The target is a bacterial glycosyl transferase family 28 C-terminal domain-containing protein.

Target sequence: MIFVTVGSQMAFDRLIRAVDQWAAARIDRVDVLAQVGQGAYATKAIRTVHSLTPAQFRQACEDADVVVAHAGMGSVLTALELGRPIVLLPRRGELQETRNDHQLATARWLATRQGVLVAEHEDQLAGLIEKALVLRAAPMAISSQASATLLGALDQFIAGGLA

Starting binder sequence: SLNEKRDKQLSILADIFWEFASEFLKMKPKDVPPYDIDLFFELGNHMVELATQLGEDEGDPIWLEIKERVEAIMNYFKKRFSQ

All structures and binding outcomes here are computational predictions, and none has been measured.

## Mutant 1

The change is L to H at position 39, in binder helix 2, where leucine rests against target A105 and T106. The mutant underperforms the starting design in silico, so that design remains the reference, meaning the best so far. Histidine's contacts cannot be modelled reliably, but a polar ring may suit this site less well than an aliphatic side chain.

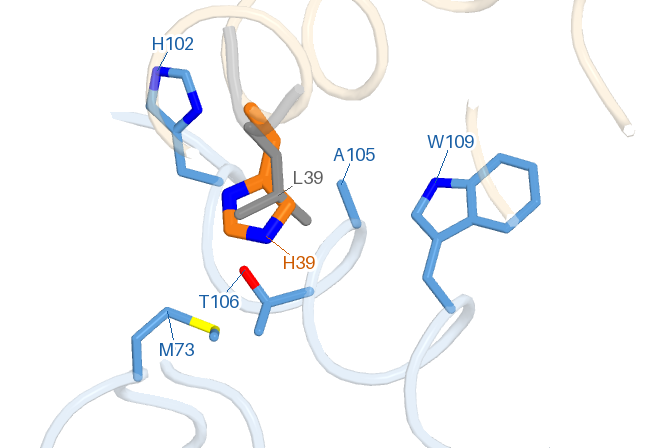
L to H at position 39, with the old side chain gray, the new one orange, and target residues including A105 and T106 blue. The close-ups each come from a single predicted structure, whose polar contacts are dashed; the text counts only contacts that most of the models share.

## Mutant 2

K to Q at position 5, in helix 1, replaces a lysine that touches target E81 and lies near the similarly charged target R58. The result is a predicted gain, and this mutant becomes the reference. Glutamine contacts both residues, and binder I12 also reaches E81. The amide may fit here better than lysine, though charge need not be the reason.

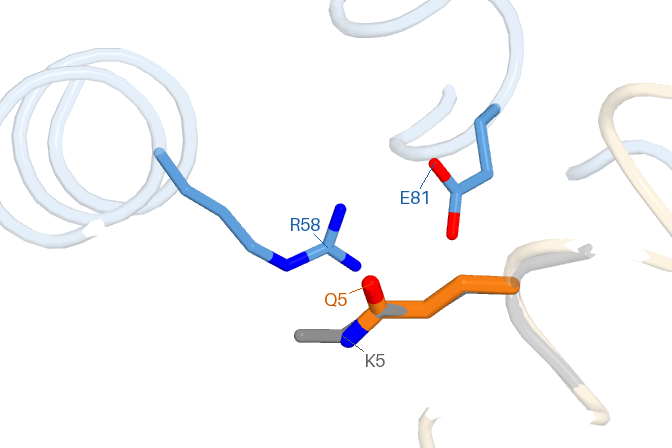
K to Q at position 5, beside target R58 and E81.

## Mutant 3

In helix 1, W to L at position 18 removes a large ring lying against target A153 and L154. This mutant outperforms the reference in silico and is carried forward. Leucine touches both residues and target F157. Binder F77 also meets F157, and binder D15 gains a salt bridge to target R113. The smaller side chain may let the helices settle more snugly.

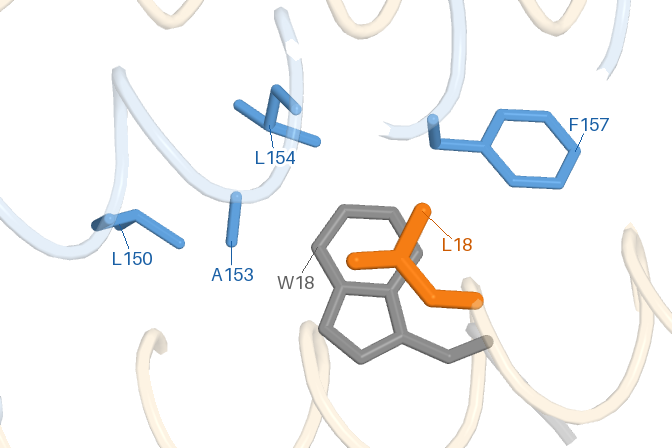
W to L at position 18, with target A153, L154 and F157.

## Mutant 4

L to Q at position 25 alters a helix 1 residue touching target F157, G161 and L162. Predicted binding is essentially unchanged, and leucine is kept. Glutamine forms a hydrogen bond to the G161 backbone, which may offset the lost nonpolar contact.

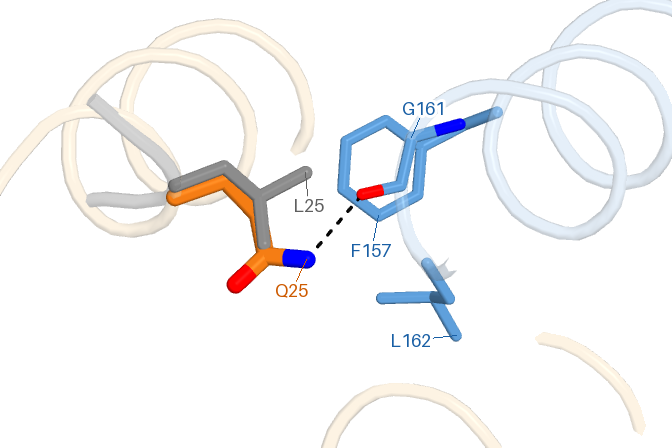
L to Q at position 25, near target F157, G161 and L162.

## Mutant 5

The change is R to F at position 69, in helix 3. Arginine lies along target L151, L154 and I158 and forms a salt bridge with target D155. A large predicted loss follows, and the reference stands. Phenylalanine touches the same residues but cannot pair with the aspartate, and binder F77 loses target F157. Leaving that charge against a nonpolar ring is probably costly.

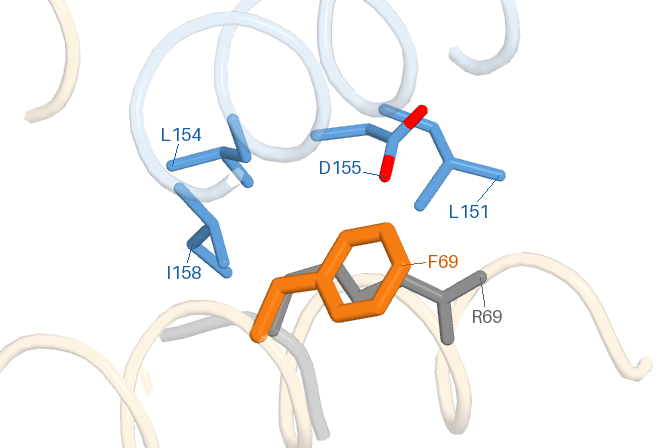
R to F at position 69, among target L151, L154, D155 and I158.

## Mutant 6

F to M at position 20 replaces a helix 1 ring that leans on target W109. The predicted gain is large, making this mutant the new reference. Methionine keeps the W109 contact, while binder L39 now reaches target M73. Its flexible chain may mould to the tryptophan better than a rigid ring, allowing closer packing nearby.

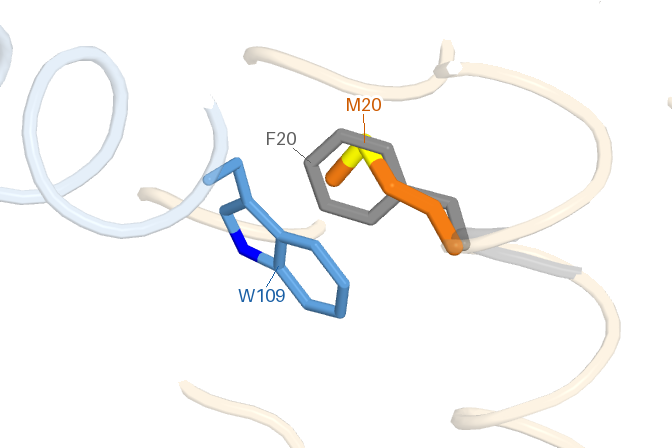
F to M at position 20, against target W109.

## Mutant 7

In helix 3, I to Y at position 66 changes a residue nestled among target S147, L150, L151 and L154. The mutant underperforms in silico and is set aside. Tyrosine retains only L150 and L154, suggesting that its long, flat side chain matches this surface less well.

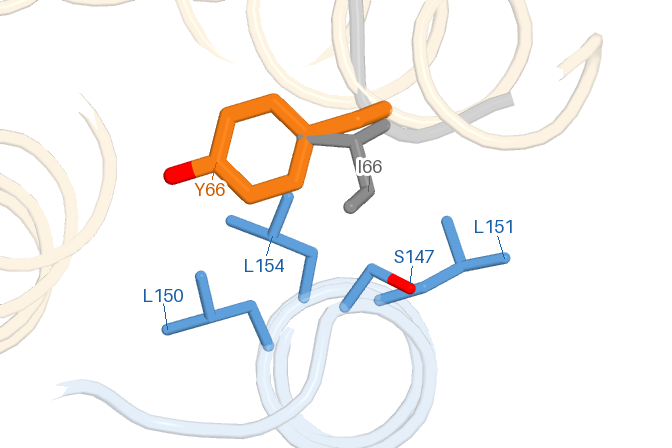
I to Y at position 66, with target S147, L150, L151 and L154.

## Mutant 8

E to Y at position 19, in helix 1, replaces a glutamate that touches target W109 and pairs with target R113. The reference outperforms this mutant by a wide margin in silico and is retained. Tyrosine contacts target W109 and T112, but the salt bridge disappears and binder L39 parts from target M73. The missing charge pair is the likeliest cause.

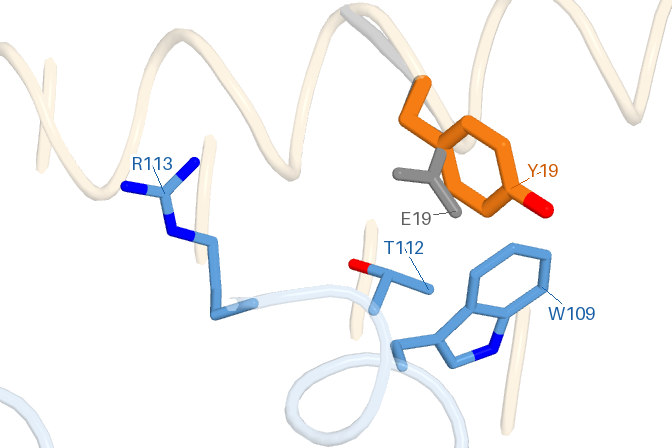
E to Y at position 19, near target W109, T112 and R113.

## Mutant 9

The change is L to Y at position 39, where the reference leucine now sits against target M73 and W109. The outcome is a predicted loss, so leucine stays. Tyrosine keeps both partners and adds target T106, while binder D38 reaches target H102. These added contacts do not explain the loss, although this site may disfavor polar rings, as histidine also suggests.

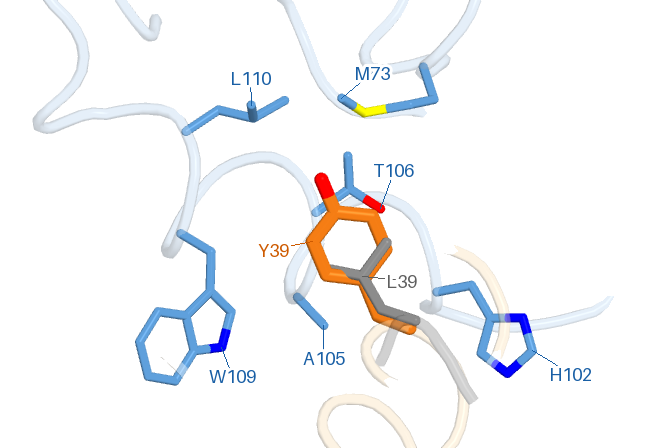
L to Y at position 39, with target M73, H102, T106 and W109.

## Mutant 10

L to I at position 43 moves the branch point of a helix 2 side chain that contacts target M73. The mutant is level with the reference in silico and is not adopted. Isoleucine only grazes M73, so looser contact appears tolerable when the residue stays nonpolar.

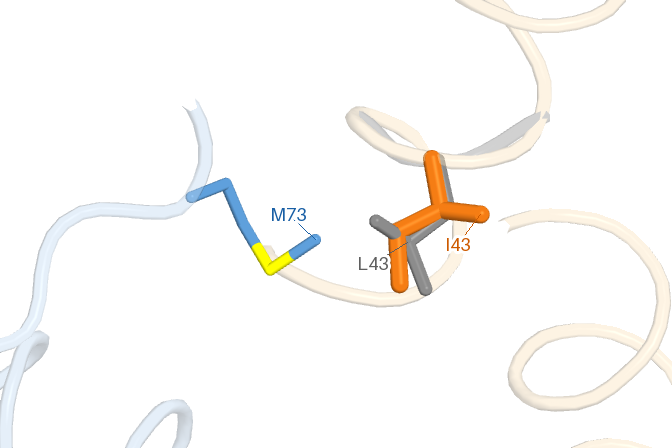
L to I at position 43, beside target M73.

## Mutant 11

I to L at position 66 exchanges the isoleucine touching target S147, L150, L151 and L154 for its isomer. This brings a predicted loss, and isoleucine is kept. Leucine reaches only L150 and L151. Since size and hydrophobicity hardly differ, the branching of isoleucine probably matters for the fit.

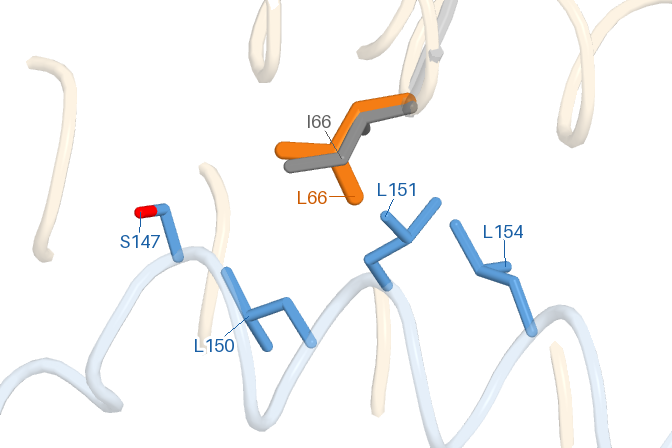
I to L at position 66, among target S147, L150, L151 and L154.

## Mutant 12

In helix 2, Y to D at position 35 removes a ring lying across target N100, D101 and H102. Predicted binding holds steady, and the reference is unchanged. Aspartate touches only H102, which binder L39 now also meets. The ring's broader contact seems dispensable, or is compensated nearby.

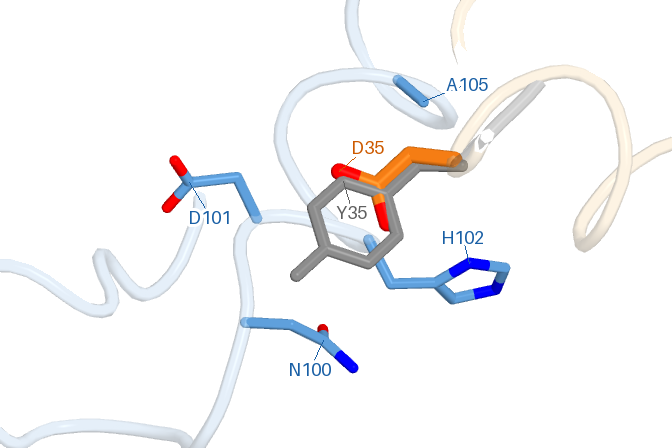
Y to D at position 35, near target N100, D101 and H102.

## Mutant 13

Q to N at position 5 shortens the side chain resting against target R58 and E81. In silico the mutant underperforms, so glutamine remains. Asparagine forms a hydrogen bond to R58 and still touches E81. Elsewhere, binder S11 gains target S144 and binder L39 loses target M73. The shorter reach may shift the binder at the expense of distant packing.

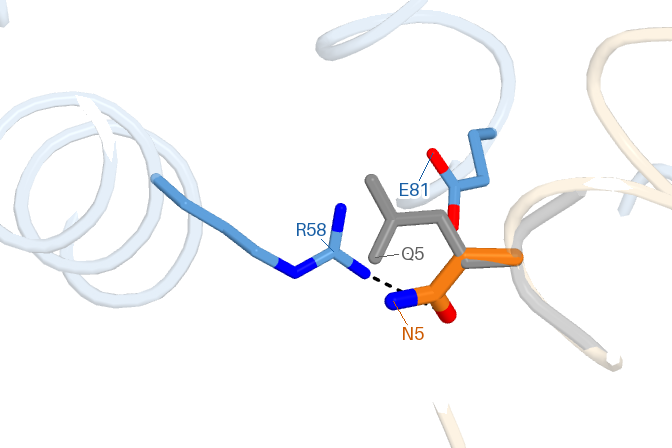
Q to N at position 5, with target R58 and E81.

## Mutant 14

L to K at position 43 puts a charged residue where leucine meets target M73. The predicted loss is large, and the change is dropped. Lysine still touches M73, so the contacts alone give no explanation. A plausible cost is partly shielding its charge from water beside a nonpolar residue.

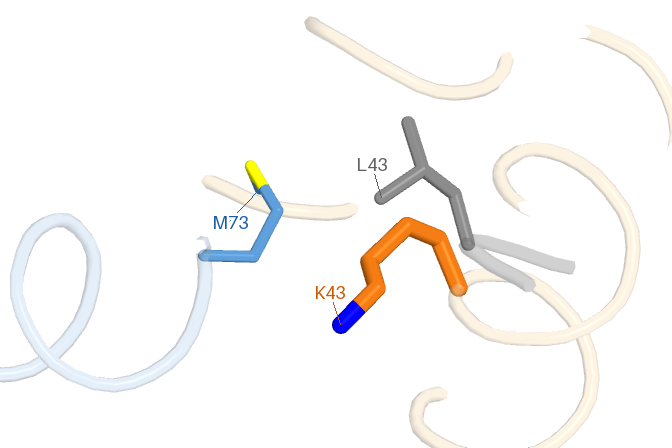
L to K at position 43, against target M73.

## Mutant 15

S to Q at position 22 lengthens a helix 1 residue that only brushes target F157. There is no appreciable predicted change, and serine is retained. Glutamine makes fuller contact with F157, but a polar side chain against this ring apparently adds little.

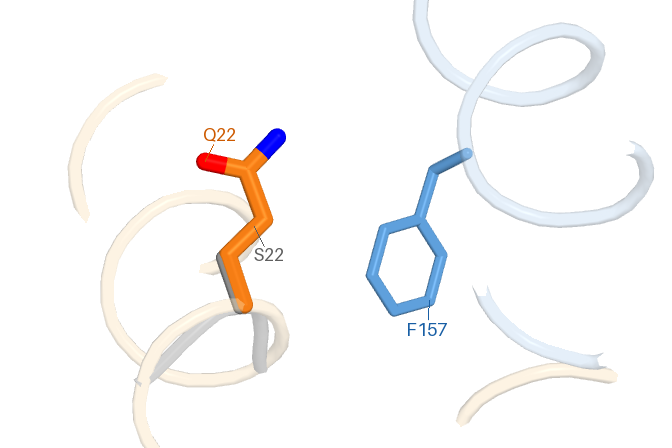
S to Q at position 22, beside target F157.

## Mutant 16

Q to R at position 5 introduces a positive charge where glutamine touches target R58 and E81. The two designs perform alike in silico, and glutamine stays. Arginine contacts both partners despite sharing the charge of R58. Repulsion alone is therefore unlikely to explain the lower ranking of lysine, and packing along R58 may matter more.

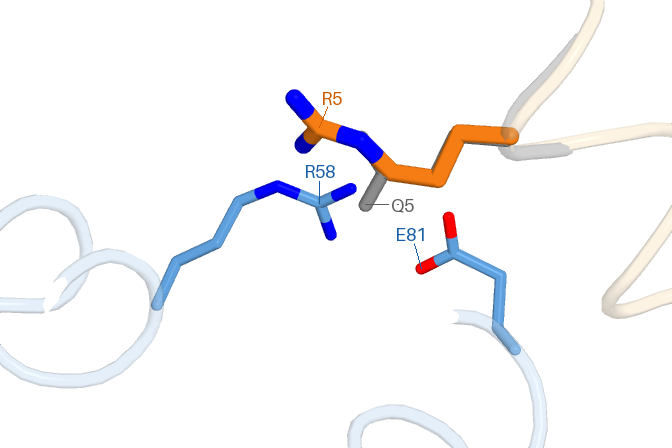
Q to R at position 5, near target R58 and E81.

## Mutant 17

In helix 1, L to F at position 13 enlarges a residue seated against target L77. The mutant underperforms heavily in silico and is not kept. Phenylalanine still touches L77, but binder L43 loses target M73. The bulkier ring may prop that part of the interface apart.

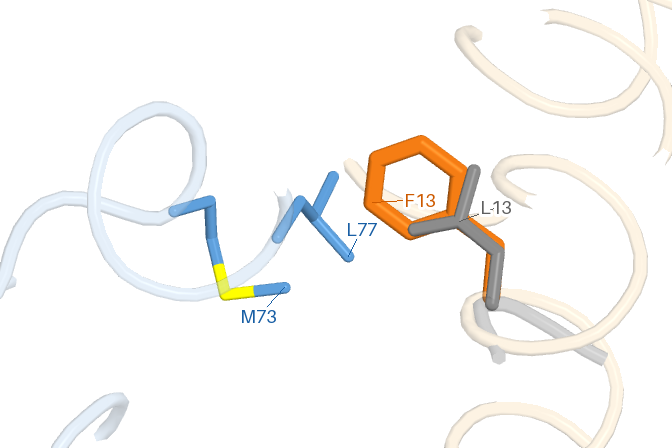
L to F at position 13, with target M73 and L77.

## The resulting design

The best design overall is mutant 6, which combines K to Q at position 5, W to L at position 18 and F to M at position 20. It far outperforms the starting design in silico, and its interface is modelled with confidence.

Final binder sequence: SLNEQRDKQLSILADIFLEMASEFLKMKPKDVPPYDIDLFFELGNHMVELATQLGEDEGDPIWLEIKERVEAIMNYFKKRFSQ

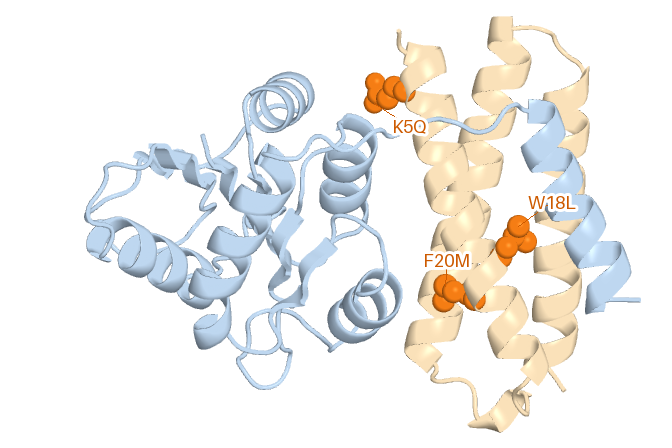
The final complex, with the target pale blue, the binder pale orange and the side chains that differ from the start as orange spheres.

## What the predictions favor

The predictions favor nonpolar, non-aromatic side chains at several packing sites: binder L13 against target L77, L18 against target A153, L154 and F157, M20 against target W109, and L39 against target M73 and W109. Every ring tried at these positions ranks lower. Binder position 66 prefers isoleucine over both tyrosine and leucine, while position 43 accepts leucine or isoleucine but not lysine.

They also favor two charge pairs, binder E19 with target R113 and binder R69 with target D155. Binder position 5 does best with glutamine or arginine, and positions 22, 25 and 35 tolerate the polar replacements tried. The changes most worth avoiding, by predicted loss, are trading either salt bridge for an aromatic ring, placing lysine against target M73 and enlarging binder L13 to phenylalanine.